# Editing a nanobody against an importin N-terminal domain-containing protein

The target was an importin N-terminal domain-containing protein from Gnathostomata, possibly a single domain of it.

Target sequence: MPAIMTMLADHAARQLLDFSQKLDINLLDNVVNCLYHGEGAQQRMAQEVLTHLKEHPDAWTRVDTILEFSQNMNTKYYGLQILENVIKTRWKILPRNQCEVVKHRKQSM

Starting nanobody, numbered sequentially: EVQLVESGGGLVQAGESLRLSCAASGSISNINYMGWYRQPPGKQREGVAAIYFDDGLWYAESVKGRFAISKANAKNTVYLQMNSLRPEDTAVYYCKVISDDTAYWGQGTQVTVSS

A model of the two together, with the target as the first chain:
């Protein structure tokens, strides 16, 4: 089980954390389902992947795709948490004009 | 870090009721999910009932109409009202809370239903 779950975690991390590729929304939905309905190693994998994705500096670029295309309300909520996290962390340390640029990109969704 | 404390388990006779409580404490932020699971003797843990971030409810088919999940307003506490208990409801009951992206589990409380 641990070795198999390590291979699955590596697959999800490679795909979801690779911002040079298109977001695999079905994979993201599956990972979110593992957090909510799984346990043990499967749940821990989901937790790690989702935390690293949310904390990635480019995570905000995924939000509109998540909100438009996911069929899972928990995944859509996760997308909103990405946006909240970016605002909280970047607002405190960015010059005021940089924060306005982030707000305009959010609005174009 | 979040700590979960379950209470309310015990020994009851078939047809009786129990109410389980699970209080979350510690460094609590956004709570996305509060749920109850059970592990019957010699079996894998299974979901029983859940409340999602939008107050949506879910129940396992085996408990619909008999069990009711609820939460305390403005508290970090979830309850499971278990009515019309059957011997097959005998299990260790666990609560699970998801805060942001982290899932926390309680230590479990034993429910035993005698025939």
């Amino acid at each position: 089980m641990p070795a198999i779950m390590t291979m699955l975690a590596d697959h999800a991390a490679r795909q979801l954390l690779d911002f040079s590729q298109k977001l695999d929304i079905n994979l993201l939905d599956n990972v979110v389902n593992c957090l909510y309905h799984g346990e043990g190693a499967q749940q821990r994998m989901a937790q790690e992947v989702l935390t690293h994705l949310k904390e990635h500096p480019d995570a905000w670029t995924r939000v509109d795709t998540i909100l438009e295309f996911s069929q899972n309300m928990n995944t859509k909520y996760y997308g909103l948490q990405i946006l909240e996290n970016v605002i909280k962390t970047r607002w405190k340390i960015l010059p005021r004009n940089q924060c306005e640029v982030v707000k305009h990109r959010k609005q174009s969704m | 870090e979040v700590q979960l404390v379950e209470s309310g388990g015990g020994l009851v006779q078939a047809g009786e009721s129990l109410r389980l409580s699970c209080a979350a404490s510690g460094s609590i932020s956004n709570i996305n999910y509060m749920g109850w699971y059970r592990q019957p003797p010699g079996k894998q843990r299974e979901g029983v009932a859940a409340i999602y971030f939008d107050d949506g409810l879910w129940y396992a088919e085996s408990v619909k109409g008999r069990f009711a999940i609820s939460k305390a307003n403005a508290k970090n506490t979830v309850y499971l009202q278990m009515n019309s208990l059957r011997p097959e409801d005998t299990a260790v009951y666990y609560c699970k809370v998801i805060s942001d992206d982290t899932a926390y589990w309680g230590q479990g409380t034993q429910v035993t239903v005698s025939s």

All structures and binding outcomes described here were computed rather than measured.

## Y33->L

The first mutant put leucine in place of Y33 in the binder's CDR1, whose ring lay against target Y36. Predicted binding was reduced, and the nanobody could not be placed reliably. A smaller, branched side chain probably made a poor substitute for the contact between aromatic rings.

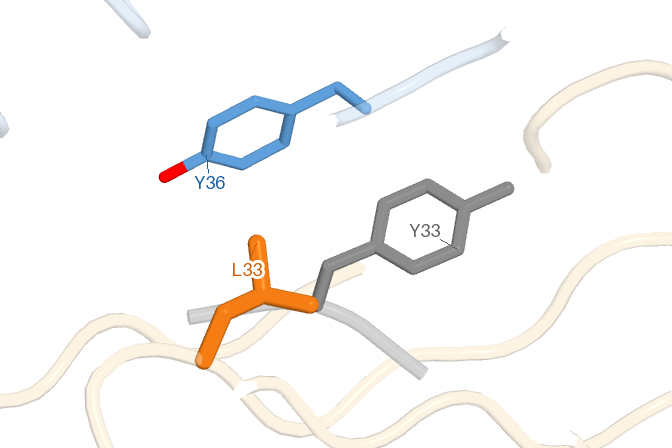
Y33->L beside target Y36, with the old side chain gray, the new one orange and the target blue. The close-ups each come from a single predicted structure, whose polar contacts are dashed; the text goes by what most predictions agree on, which may be fewer bonds.

## Y33->W and Y52->L

Here binder Y33, next to target Y36, became tryptophan, while Y52 in CDR2, which touched target Y36, H37 and N74, became leucine. This was a poorer predicted binder than the starting design, with no dependable structure. Extra bulk at 33 or the missing ring at 52 could have been responsible.

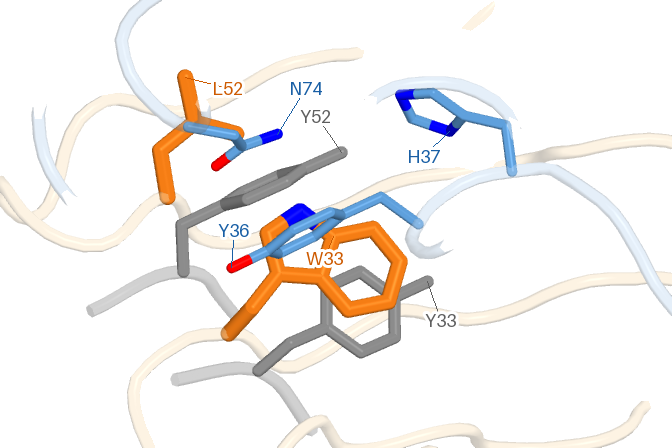
Y33->W and Y52->L with target Y36, H37 and N74.

## T102->E

Binder T102 in CDR3 rested against target Q47 and was changed to glutamate. The edit was predicted to be damaging, and the binding mode became uncertain. A further negative charge straight after binder D100 and D101 may have been unfavorable.

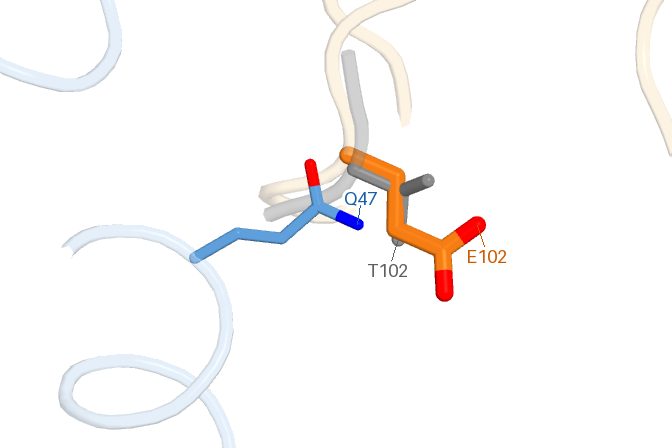
T102->E next to target Q47.

## N32->H and D101->N

Binder N32, hydrogen-bonded to target Y36 and Q81 and touching Y77, became histidine. Binder D101, which contacted target L50 and formed a salt bridge with K54, became asparagine. Predicted binding was greatly improved, making this the best design so far.

H32 kept the contacts with target Y36 and Y77. N101 now met target Y78 and hydrogen-bonded to Q81, while binder D100 took over the salt bridge. A neutral residue may have let the loop settle better, although neither edit was tested alone here.

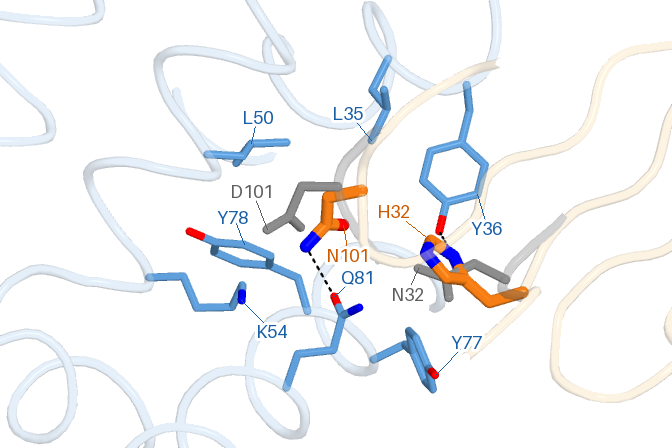
N32->H and D101->N among target Y36, L50, K54, Y77, Y78 and Q81.

## Y52->F and D100->I

With H32 and N101 carried forward, this mutant removed the hydroxyl of binder Y52, near target Y36, H37 and N74, and replaced D100, the partner of target K54, with isoleucine. It was expected to be a much weaker binder and gave no convincing complex. Both edits removed polar groups, and their effects could not be separated.

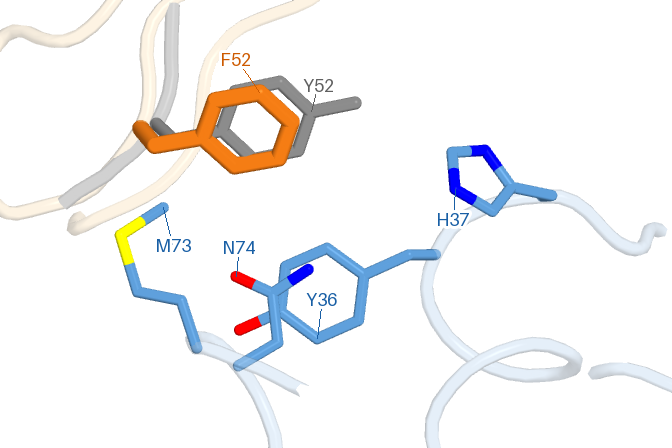
Y52->F with target Y36, H37, M73 and N74.

## I98->Y and D100->S

Binder I98, nestled against target L35 and Y36, became tyrosine, and D100, paired with target K54, became serine. Predicted binding was sharply reduced, leaving no trustworthy pose. Tyrosine may have been too large for the space at 98, though the serine could also have contributed.

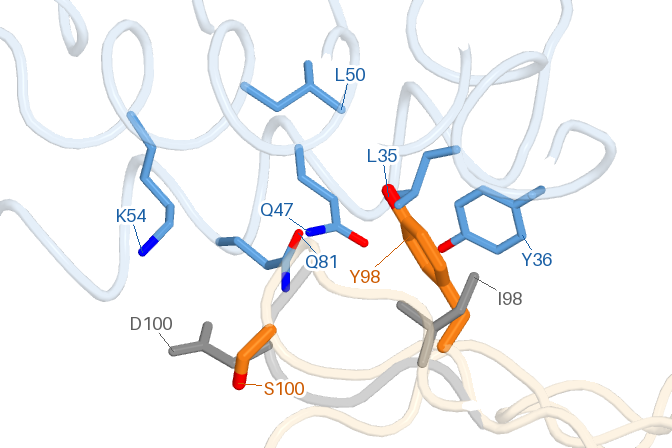
I98->Y and D100->S laid onto the earlier pose, near target L35, Y36 and K54.

## T102->A

Binder T102, still against target Q47, was trimmed to alanine. The result was a poorer predicted binder than the best design so far. Alanine still reached Q47, suggesting that threonine's hydroxyl or extra surface added something beyond simple contact.

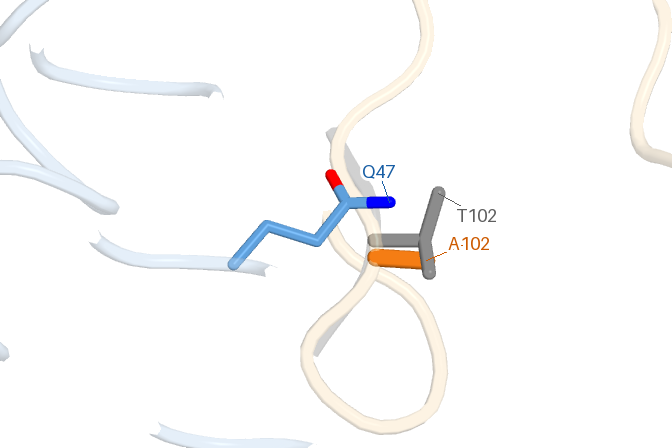
T102->A beside target Q47.

## D100->N

This edit neutralized binder D100, the salt-bridge partner of target K54, while preserving its shape. Predicted binding was essentially unchanged, and D100 was retained. N100 only grazed target K54 and Q81, so the salt bridge appeared dispensable in this setting. Lost charge alone was therefore unlikely to explain the earlier double mutants involving D100.

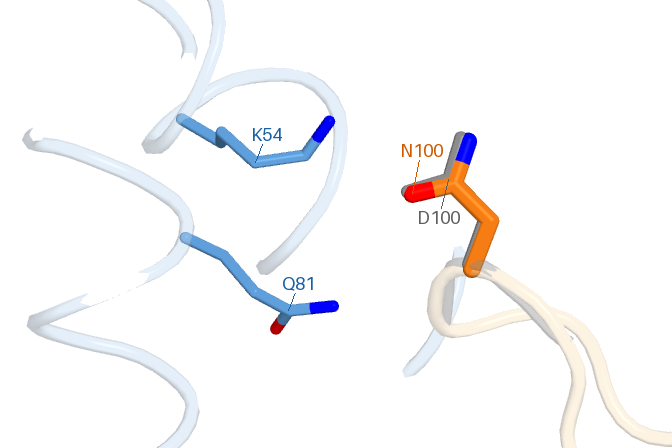
D100->N with target K54 and Q81.

## H32->I

Binder H32, which hydrogen-bonded to target Y36 and leaned on Y77, became isoleucine. The edit was predicted to be advantageous and was carried forward.

I32 lay against target Q81. Meanwhile binder Y52 left target Y36 and H37 to sit against M73 and Y77, and its contact with N74 became a hydrogen bond. The gain may thus have come partly from a better fit of CDR2, away from the edit itself.

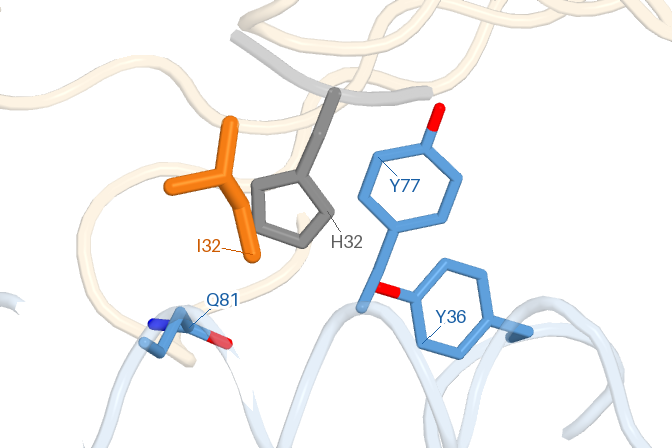
H32->I among target Y36, Y77 and Q81.

## N101->D

In the best design so far, binder N101 only brushed target L35, Q47, L50, T51, K54, Y78 and Q81. Restoring the original aspartate gave a far poorer predicted binder that could not be positioned with confidence. Since the side chains were nearly the same size, the likely cost was burying a charge in partly hydrophobic surroundings.

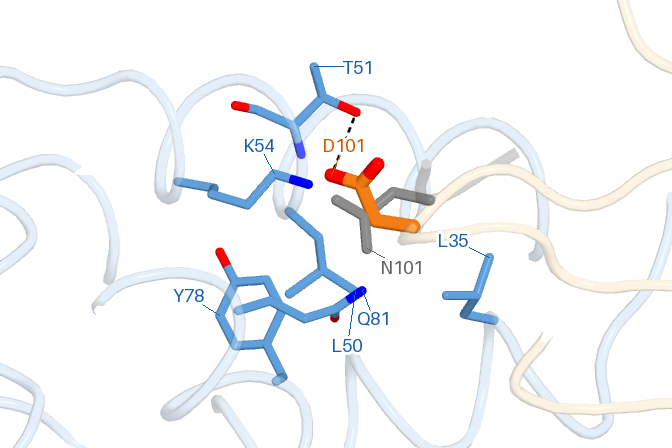
N101->D surrounded by target L35, L50, T51, K54, Y78 and Q81.

## D100->Y and A103->I

Binder D100, paired with target K54, became tyrosine. Binder A103, which touched target Q43 and hydrogen-bonded through its backbone to Q43 and Q47, became isoleucine. Together the edits were predicted to be very damaging, and no reliable arrangement emerged. Added bulk at either position might have kept the CDR3 backbone from approaching the target helix.

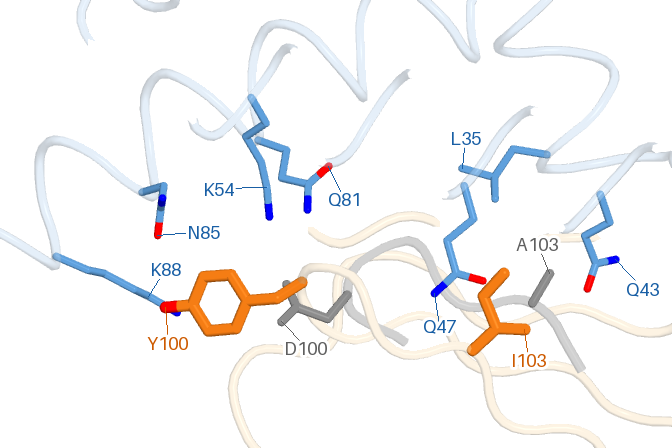
D100->Y and A103->I near target Q43, Q47, K54 and Q81.

## F53->N and D100->E

Binder F53 in CDR2, lying on target Y77 and L80, became asparagine, while D100, opposite target K54, was lengthened to glutamate. Predicted binding was greatly reduced, with the pose unresolved. Losing the hydrophobic ring was a plausible cause, but the longer acid may also have fitted badly.

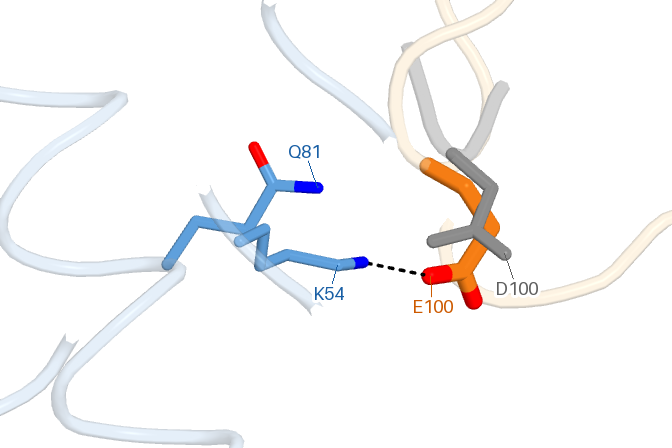
D100->E with target K54 and Q81.

## Y52->I

Isoleucine replaced binder Y52, which contacted target M73 and Y77 and hydrogen-bonded to N74. This mutant was expected to be a much weaker binder, and its contacts could not be assigned. Isoleucine presumably lacked the reach and hydrogen bonding that the site favored.

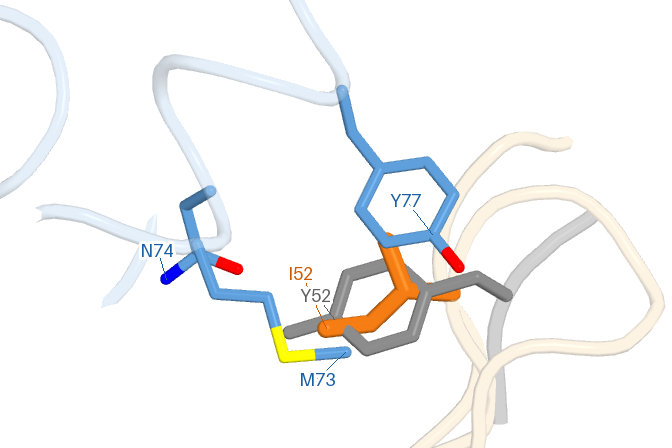
Y52->I laid onto the earlier pose, with target M73, N74 and Y77.

## N101->G and T102->M

Binder N101, loosely surrounded by target L50, Y78 and their neighbors, became glycine, and T102, against target Q47, became methionine. Predicted binding was reduced. G101 skimmed target L35, Q47 and T51, M102 still met Q47, and binder D100 lost its salt bridge. Glycine may have loosened the loop, or methionine may have replaced threonine poorly.

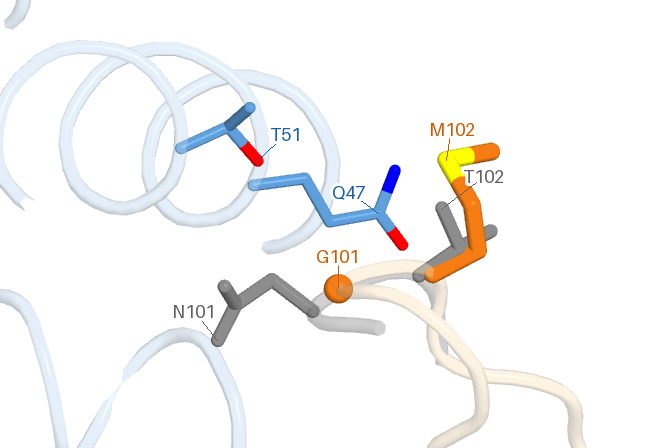
N101->G and T102->M near target Q47 and T51, with the old binder laid onto the new pose.

## Y52->F

This mutant removed only the hydroxyl from binder Y52, which sat against target M73 and Y77 and bonded to N74. It was a far poorer predicted binder, without a well-defined complex. An aromatic ring was evidently insufficient, pointing to the hydrogen bond with N74 as important.

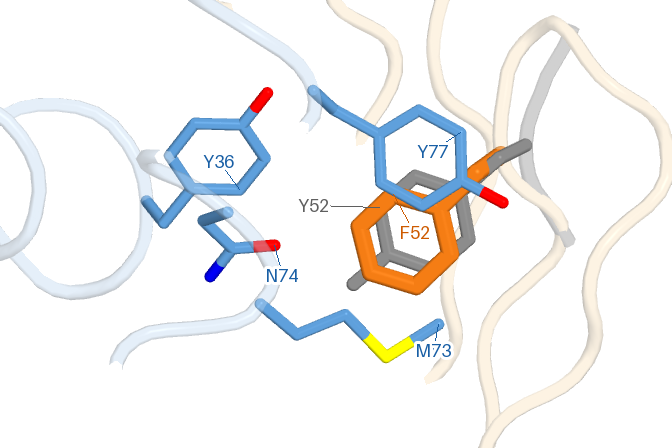
Y52->F laid onto the earlier pose, with target Y36, M73, N74 and Y77.

## S99->D and N101->L

Binder S99, which had no persistent target contact, became aspartate, and N101, only lightly engaged around target L50 and Y78, became leucine. Predicted binding was improved, and both edits entered the best design so far.

L101 fitted against target L50, T51, K54 and Y78, while D99 remained without a stable partner. The binder gained hydrogen bonds from the D100 backbone to target Q81 and from T102 to target Q47, losing that between the A103 backbone and Q47. Better hydrophobic filling was a likely explanation, though an indirect contribution from D99 could not be excluded.

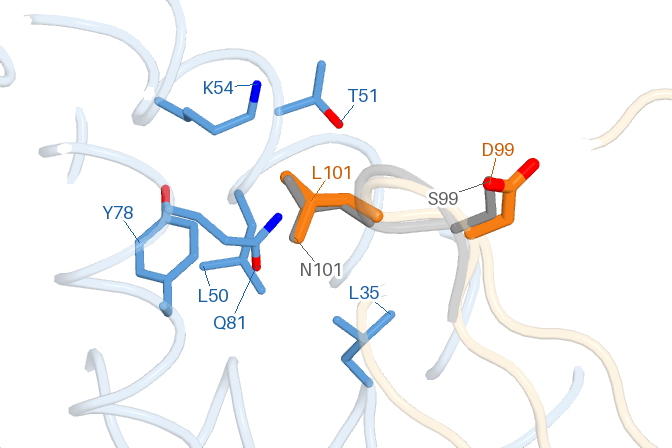
S99->D and N101->L with target L35, L50, T51, K54, Y78 and Q81.

## K96->T

Binder K96 in CDR3 hydrogen-bonded to target Q43 and to the backbone of L35, Y36 and G38, and also lay along Y36. Changing it to threonine was predicted to be severely damaging. T96 made no lasting contact, and binder W58, L101 and T102 lost interactions with target M73, T51 and Q47, respectively. Lysine had probably anchored the interface by capping exposed carbonyls at the end of a target helix, beyond threonine's reach.

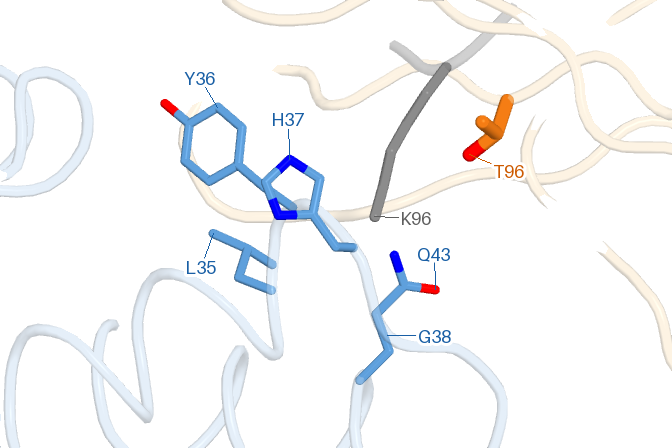
K96->T facing target L35, Y36, H37, G38 and Q43.

## Y52->F and L101->I

Binder Y52, bonded to target N74 beside M73 and Y77, became phenylalanine, and L101, against target L50, T51, K54 and Y78, became isoleucine. Predicted binding was strongly reduced, and the placement was uncertain. Given the earlier Y52->F result, the missing hydroxyl could have sufficed, so the effect of isoleucine remained unknown.

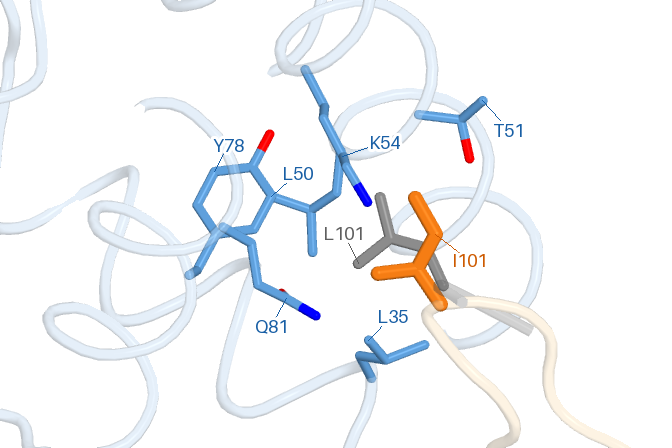
L101->I among target L35, L50, T51, K54, Y78 and Q81.

## The design with N32->I, S99->D and D101->L

The best design overall came from the S99->D and N101->L mutant, and was expected to be a much stronger binder than the starting nanobody.

Final sequence: EVQLVESGGGLVQAGESLRLSCAASGSISNIIYMGWYRQPPGKQREGVAAIYFDDGLWYAESVKGRFAISKANAKNTVYLQMNSLRPEDTAVYYCKVIDDLTAYWGQGTQVTVSS

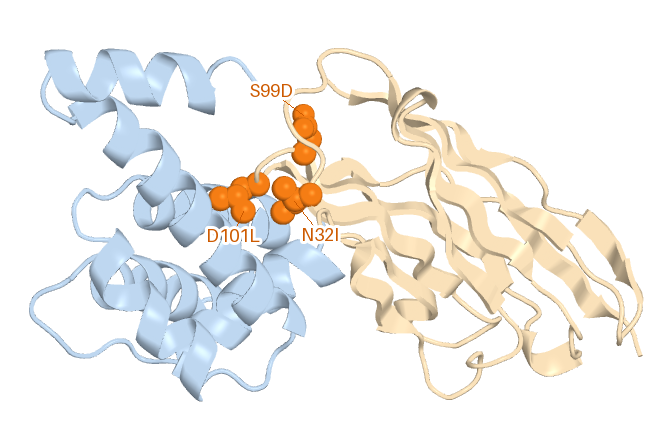
The final complex, with the target pale blue, the binder pale orange and the changed side chains I32, D99 and L101 as orange spheres.

The predictions most clearly favored a lysine at binder position 96, reaching the target backbone around L35 to G38, and a tyrosine at 52, hydrogen-bonding to target N74. At 101 they favored an uncharged side chain, with leucine against target L50 and Y78 in the best design. Isoleucine was preferred to histidine at 32, tyrosine to leucine at 33, and threonine to alanine or glutamate at 102.

Support for keeping hydrophobic F53 and I98 and small A103 in the binder came only from paired edits. Framework residues Y37, R45 and W105 engaged the target between Y36 and Q43 but were never varied, and the charge of binder D100 seemed optional where it was tested alone.

The predictions argued against shortening K96, removing the Y52 hydroxyl, placing an acid at 101 or 102 and, more tentatively, adding bulk at 98 or 103.